Scientist: Let's start with the sequences.
Target, the tyrosine recombinase XerD from Hyphomicrobiales, possibly only one domain of it: MLAGIDRKTPAGSRDHAKFSLMFNTGARVQEVIDLRVRDVRLEPPHQVRFTGKGDKIRLCPIWPRTAQLLKELIQKQTNAKIR
Starting binder, a minibinder of 94 residues: SPSRLENSPGGRMARSIERNVAGFFSKSLRRSMLSLVRAARRKEAGEPVSRERLRRRLEAIERRAERLSEDKRFLFRIFKEDFRNFLRYIEARQ

Computed backbone of the complex, before any changes:
Amino acid sequence: MLAGIDRKTPAGSRDHAKFSLMFNTGARVQEVIDLRVRDVRLEPPHQVRFTGKGDKIRLCPIWPRTAQLLKELIQKQTNAKIR
Amino acid sequence: SPSRLENSPGGRMARSIERNVAGFFSKSLRRSMLSLVRAARRKEAGEPVSRERLRRRLEAIERRAERLSEDKRFLFRIFKEDFRNFLRYIEARQ
């Protein structure tokens, strides 16, 4: 989800969502970069799933605003092909 | 318990400052950010911490961040947004 993102602008929506997620969850940068769309619950209760060492799963609540940033990012990635 | 507090929004924010921003912010700036978050965590825990004082401390730290490069200022604005969300969360529970 966040790993294959264009790095042309640090202020871009990908960087905004990535850093919001980092502050909100306390996750390591690599864990955030490795997140997939399927790991994110965009409907209430908003949360993300991290897989840690030894395949341990943890679910971390996120702010509604963080979920909205992710939703917008996912929609942009899906819709980019039309234009 | 300490374990529950570590999993709170404030605990997660403090952990992110410790883990993720060393390449962006000086040690002094990070220490100030952590001190601010820890004060807000005391308020979350029920200690008599003034919201107005927390806000003034955030503004003082922000003034120091204003001299940073554009990328670092952007990262600080995201921290500021998340900290404000944390304060709103605390108030909703009080």
């Amino acid at each position: 989800m966040l790993a294959g993102i264009d790095r042309k602008t640090p202020a871009g929506s990908r960087d905004h969502a990535k850093f919001s997620l980092m502050f909100n969850t306390g996750a390591r940068v690599q864990e955030v970069i490795d997140l997939r769309v399927r790991d994110v619950r965009l409907e209430p209760p908003h949360q993300v799933r991290f897989t840690g060492k030894g395949d341990k799963i943890r679910l971390c609540p996120i702010w509604p605003r963080t979920a909205q940033l992710l939703k917008e990012l996912i929609q942009k990635q899906t819709n980019a092909k039309i234009r | 318990s300490p374990s529950r507090l570590e999993n709170s929004p404030g605990g997660r924010m403090a952990r992110s400052i410790e883990r993720n921003v060393a390449g962006f912010f000086s040690k002094s700036l990070r220490r100030s950010m952590l001190s601010l978050v820890r004060a807000a965590r005391r308020k979350e825990a029920g200690e008599p911490v003034s919201r107005e004082r927390l806000r003034r401390r955030l503004e003082a730290i922000e003034r120091r961040a204003e001299r940073l490069s554009e990328d670092k200022r952007f990262l600080f604005r995201i921290f500021k947004e998340d900290f404000r969300n944390f304060l709103r969360y605390i108030e909703a529970r009080q």
What does the site look like?

Colleague: Its center is greasy and aromatic: the target's F19 and F23 on a helix, and W63 in a loop. Polar and positively charged groups surround that center, including the target's S20, R7, R28 and R65, and the loop at G26 and A27 exposes backbone that can take hydrogen bonds. The starting binder covers this with two helices. On helix 2, S16, R19 and N20 hydrogen-bond to target backbone. On helix 5, L75, I78 and F79 lie against F23, while N85 and Y89 rest on W63. Nothing here was measured in a laboratory: the structures and the outcomes are all computed predictions.

Scientist: Then each mutation is judged against the baseline, the best design so far. The first trial is R88E, on helix 5. What happens when that positive charge becomes negative?

Colleague: R88E outperforms the starting design in silico, so it becomes the baseline. Neither the old arginine nor the new glutamate holds a lasting contact with the target, so the contacts don't explain the gain. The reversed charge may matter at longer range, but that is only an inference.

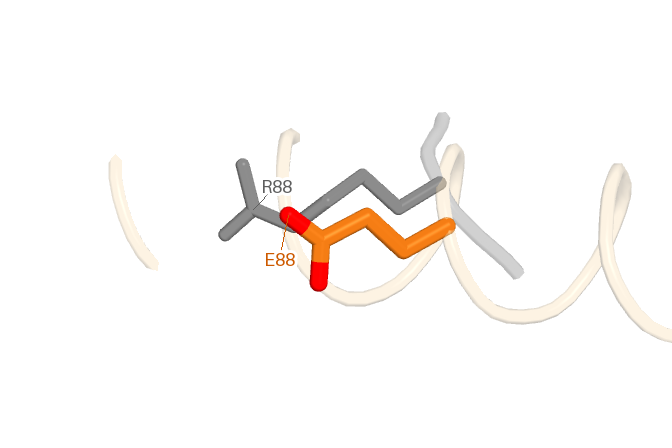
Close-up of R88E, with the old side chain in gray and the new one in orange; no target residue is close enough to be drawn. These views use one predicted model apiece and draw its polar contacts as dashes; the text counts only contacts that most of the models share.

Scientist: The next trial moves to helix 2 with S16G, which removes a small polar side chain. Does the baseline need it?

Colleague: It seems to, because S16G underperforms in silico and the baseline stays as it was. S16 hydrogen-bonds to the backbone of the target's M22 and rests against M22 and F23. G16 only grazes M22 and G26. Binder I17 and F24 pick up contacts with F23 and F19, but binder D82 loses its hydrogen bond to W63. The likely reason is that glycine has no side chain to make the hydrogen bond that serine made.

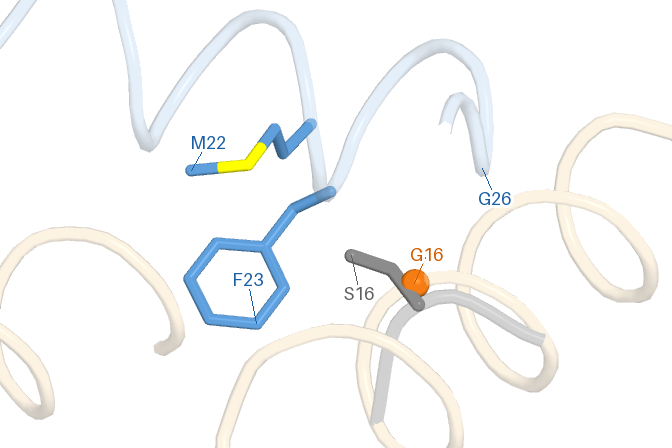
Close-up of S16G beside the target's M22, F23 and G26.

Scientist: What about D82 itself? D82N, on helix 5, keeps nearly the same size but drops the negative charge.

Colleague: D82N outperforms the baseline in silico and is carried forward. The aspartate lies against the target's F23 and N24 and hydrogen-bonds to W63. The asparagine hydrogen-bonds to S20 instead, and touches S20, F23 and W63. There are costs elsewhere: binder P9 leaves W63, and R12 gives up its hydrogen bond to the backbone of N24, though binder F24 now reaches F19. A plausible reading is that a neutral polar group suits this mixed patch better than a charged one.

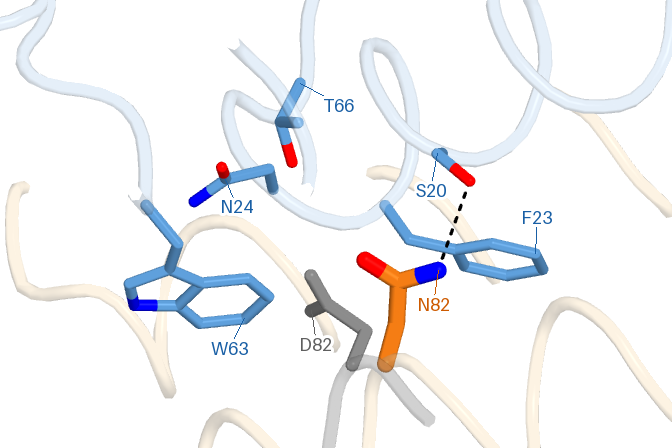
Close-up of D82N with the target's S20, F23, N24, W63 and T66.

Scientist: So the baseline now holds E88 and N82. The next trial is R77E, another charge reversal on helix 5. The target's R7 is nearby, so would a glutamate be attracted to it?

Colleague: That would be a fair guess, yet R77E underperforms the baseline by a wide margin in silico. R77 makes only slight contact with R7, and the variant's predicted pose is too uncertain to read contacts from. Simple charge attraction would have pointed the other way, so the large drop remains unexplained.

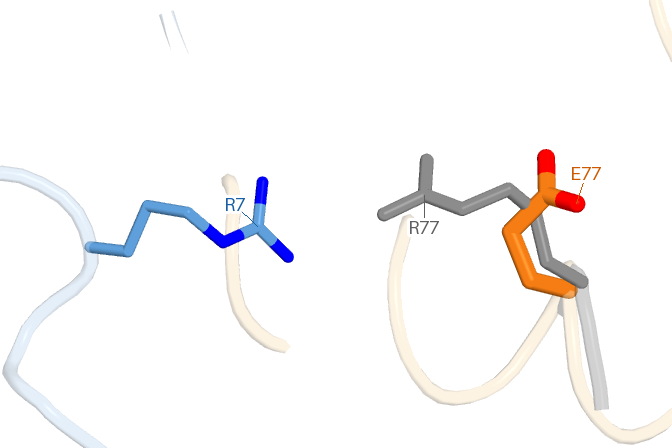
Close-up of R77E, the variant laid onto the earlier design's pose, near the target's R7.

Scientist: Next is E70P, also on helix 5. Proline is rigid and uncharged. Does that matter here?

Colleague: Apparently not: E70P performs about level with the baseline in silico, and it isn't adopted. E70 only brushes the target's R7, and P70 has no lasting contact at all. Such a slight contact probably had little to lose.

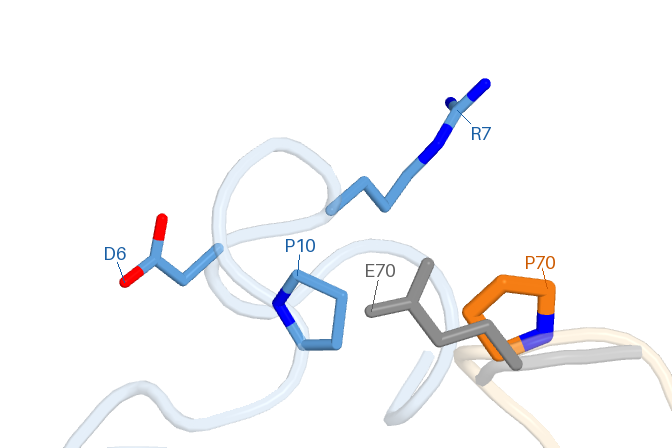
Close-up of E70P with the target's D6, R7 and P10.

Scientist: Now a large side chain is removed altogether: F86G, on helix 5.

Colleague: F86G underperforms in silico, so F86 stays. The phenylalanine lies flush against the target's W63, whereas the glycine hardly reaches it. Binder R12 and M13 gain contacts with N24 and F23, but evidently those don't make up the difference. The likely cause is the loss of a greasy aromatic partner for W63.

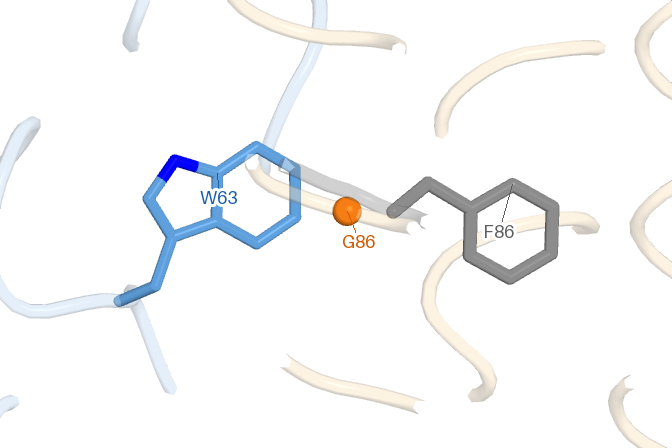
Close-up of F86G beside the target's W63.

Scientist: The following trial combines three mutations: R4E on helix 1, with E70P again and Y89D on helix 5. Does the set do anything that E70P alone didn't?

Colleague: Yes, the trio outperforms the baseline in silico, and all three mutations are carried forward. Position 4 has no lasting target contact before or after, and P70 again gives up the faint touch on R7. The visible change is at position 89, where the tyrosine only skims the target's W63 and the aspartate settles against it. Since E70P made no difference alone, R4E, Y89D or some interplay is the likelier source, but this trial can't separate them.

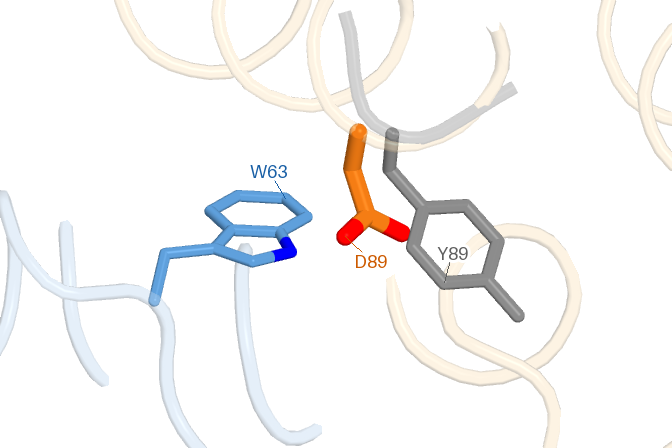
Close-up of Y89D beside the target's W63.

Scientist: Another trio, on that new baseline: M13S and R19Y on helix 2, with D89M on helix 5. What happens?

Colleague: This set underperforms by a wide margin in silico, and the baseline is unchanged. M13 rests against the target's F23 and W63, while S13 hydrogen-bonds to the backbone of F23. R19 hydrogen-bonds to the backbone of G26 and lies along R28, but Y19 has no lasting contact. M89 stays against W63, as D89 did. Binder F74 gains H16, while F24 loses F19 and N82 loses S20. The vanished R19 contacts are a natural suspect, though the blame can't be divided among three mutations.

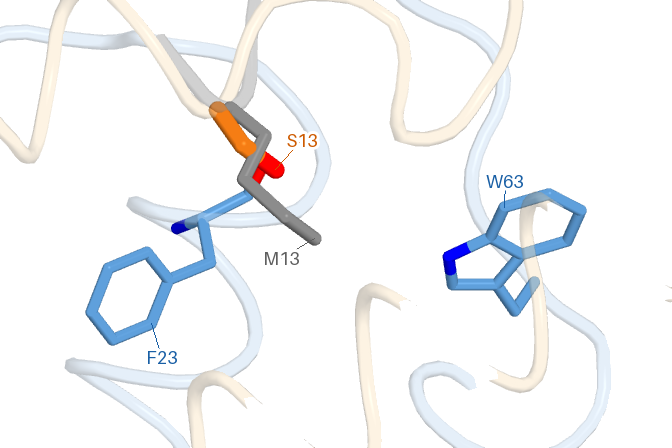
Close-up of M13S with the target's F23 and W63.

Scientist: Next come N20Q and V21I, at the end of helix 2 and in the loop after it, plus N85A on helix 5. The first two are modest changes in size. Are they tolerated?

Colleague: Not as a set: the combination falls far short of the baseline in silico. N20 touches the target's M22 and V29 and hydrogen-bonds to the backbone of A27 and V29. V21 lies against F23, and N85 against W63 and R65. The variant's predicted pose is too unsure to show what replaces any of this, so neither a cause nor a culprit can be named.

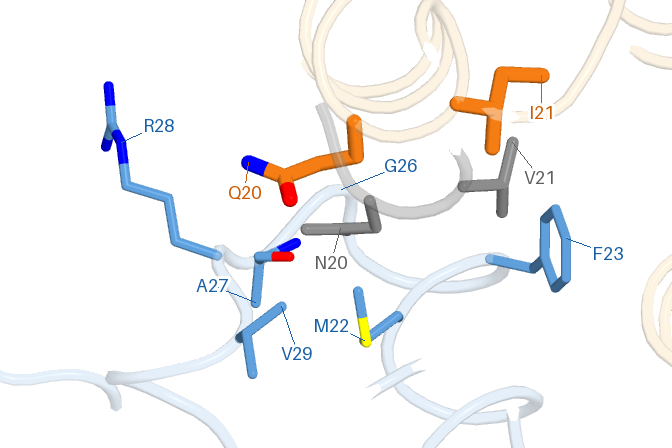
Close-up of N20Q and V21I with the target's M22, F23, G26, A27, R28 and V29.

Scientist: Back to a single mutation: F74W, on helix 5, with a bigger aromatic ring.

Colleague: F74W comes out about even with the baseline in silico, so F74 stays. The phenylalanine makes light contact with the target's G12, D15 and H16. The tryptophan lies more firmly against D15, H16 and F19, but binder I78 loses its contact with S20. Perhaps the gain and the loss offset each other.

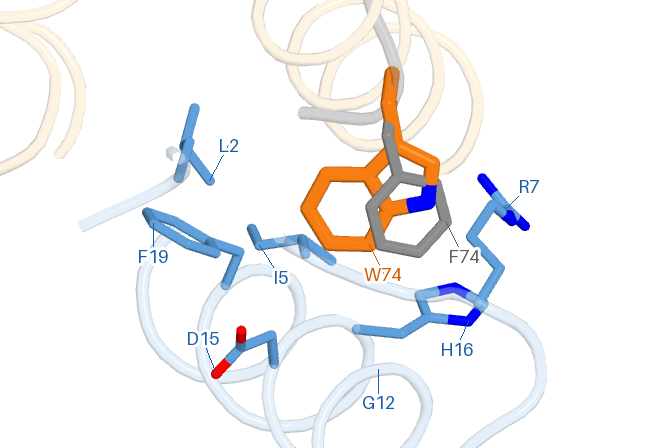
Close-up of F74W with the target's L2, I5, R7, G12, D15, H16 and F19.

Scientist: I17Y, on helix 2, also brings in a larger ring, this time near the target's F23. Does F23 welcome it?

Colleague: The contacts suggest it does, yet I17Y underperforms in silico and is dropped. I17 merely grazes F23, whereas Y17 rests fully against it. Binder S16 gains a hydrogen bond to the backbone of F23, and V21 reaches F19. The only listed loss is I78 against S20, which F74W also showed without falling behind. So the contacts don't account for this result.

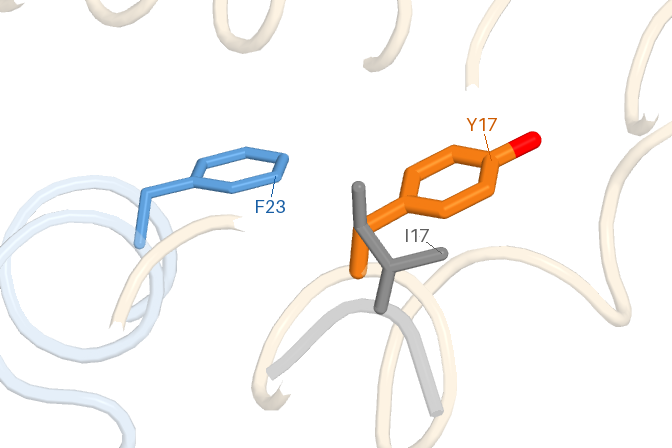
Close-up of I17Y beside the target's F23.

Scientist: The next trial revisits position 13 alone, with M13V. Is a shorter greasy side chain enough?

Colleague: It seems so, since M13V performs on a par with the baseline in silico, though it doesn't replace it. The methionine's contact with the target's F23 and W63 thins to a light touch with valine, while binder R15 gains contact with G26. Valine is still greasy, which may be all this spot asks.

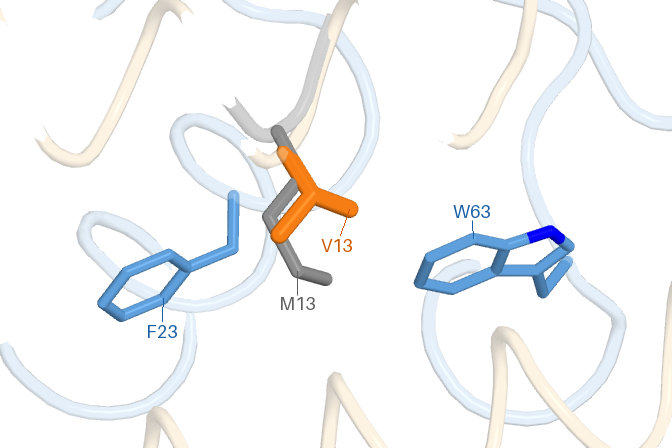
Close-up of M13V with the target's F23 and W63.

Scientist: And F74Y, which keeps the ring at position 74 but adds a hydroxyl?

Colleague: F74Y also roughly matches the baseline in silico, and F74 is kept. Y74 trades the light contact with the target's G12, D15 and H16 for a hydrogen bond to the backbone of G12. Again I78 loses S20. An aromatic ring is common to every version tried here, which may be why the position is forgiving.

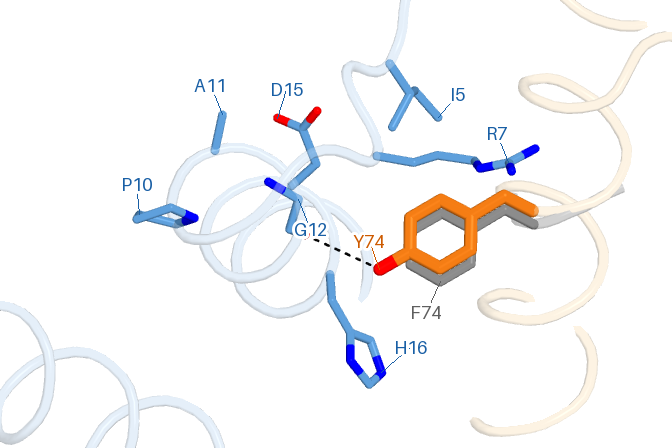
Close-up of F74Y with the target's I5, R7, P10, A11, G12, D15 and H16.

Scientist: Position 89 returns with D89I, on helix 5. Wouldn't a greasy side chain suit W63 better than an acid?

Colleague: Not by this prediction: D89I underperforms the baseline in silico. Both side chains lie against the target's W63, and binder R12 even gains N24. I78 loses S20, but that loss alone hasn't proved costly elsewhere. Perhaps the aspartate's charge, or its polarity, is worth more here than extra grease.

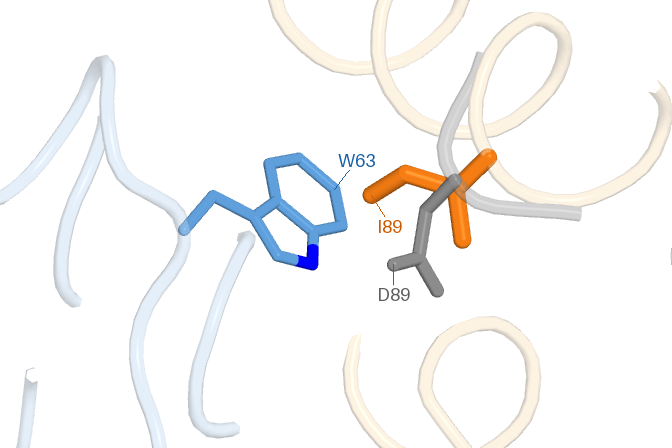
Close-up of D89I beside the target's W63.

Scientist: Then N85Q, on helix 5, which keeps the amide and lengthens the side chain.

Colleague: There is little to choose between them: N85Q is about equal to the baseline in silico and isn't taken up. Asparagine and glutamine both touch the target's W63 and R65. With the same chemistry and the same partners, a similar result is unsurprising.

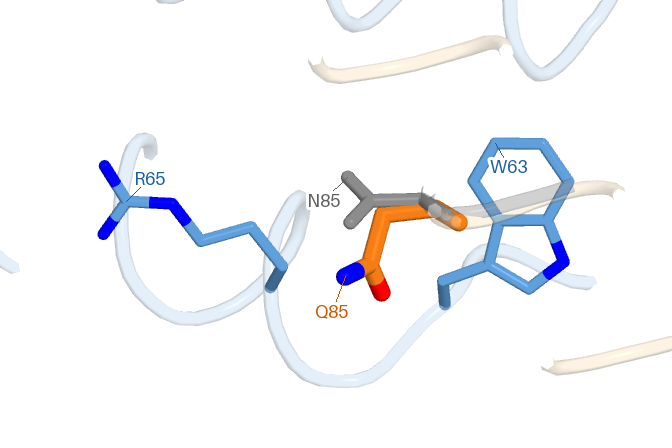
Close-up of N85Q with the target's W63 and R65.

Scientist: Now N82F, which puts a large aromatic where the asparagine sits, close to F23 and W63.

Colleague: N82F underperforms by a wide margin in silico, so N82 stays. The phenylalanine still touches the target's S20, F23 and W63 and adds N24, but the hydrogen bond to S20 is gone. Binder R12 and F74 gain contacts, while N85 loses R65. The likely lesson is that greasy contact can't replace the polar group here.

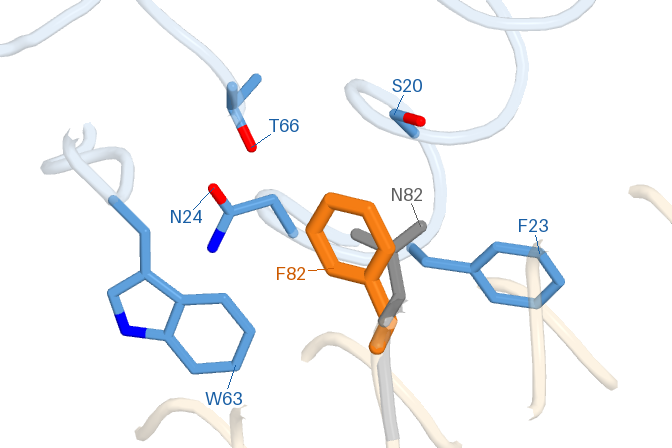
Close-up of N82F with the target's S20, F23, N24, W63 and T66.

Scientist: Which design stands as the best overall, then?

Colleague: The one that carries R4E, E70P, D82N, R88E and Y89D. It far outperforms the starting design in silico, and its interface is predicted with confidence.
Final binder: SPSELENSPGGRMARSIERNVAGFFSKSLRRSMLSLVRAARRKEAGEPVSRERLRRRLEAIERRAERLSPDKRFLFRIFKENFRNFLEDIEARQ

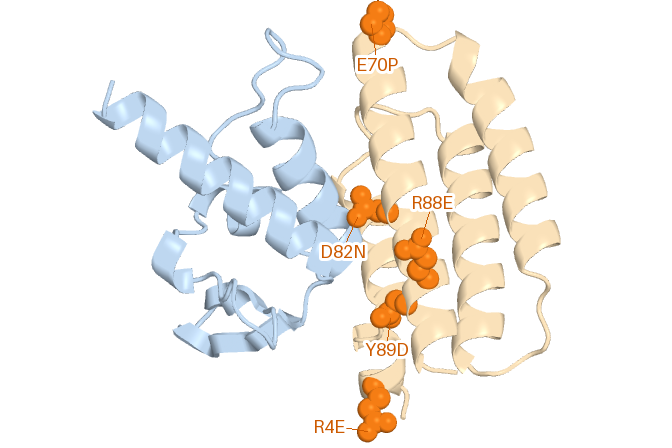
The whole final complex, target in pale blue and binder in pale orange, with the side chains that differ from the start as orange spheres.

Scientist: So what does this target want from a binder?

Colleague: The predictions favor a greasy core with polar side chains placed precisely around it. In the core, binder L75, I78 and F79 cover the target's F19 and F23, though none of them was varied. F86 should stay large and aromatic against W63, as glycine falls behind. Position 74 accepts any of the aromatics tried, and position 13 accepts methionine or valine.

The polar positions are less forgiving. S16 should keep its small hydroxyl side chain for the backbone of M22. Position 82 favors a neutral amide over an acid, and strongly over phenylalanine. Position 85 takes either amide, and 89 favors aspartate over isoleucine. R19 and N20 hold the backbone around G26 to V29 and look worth keeping, but they were changed only in combinations, so their own weight is unknown.

As for what to avoid, the predictions warn against glycine at contact positions, against greasy replacements at 82 and 89, and against assuming that more contact is better, as I17Y shows. They also disfavor glutamate at 77 but favor it at 88, and the contacts explain neither. Whether any of these designs binds in reality remains untested.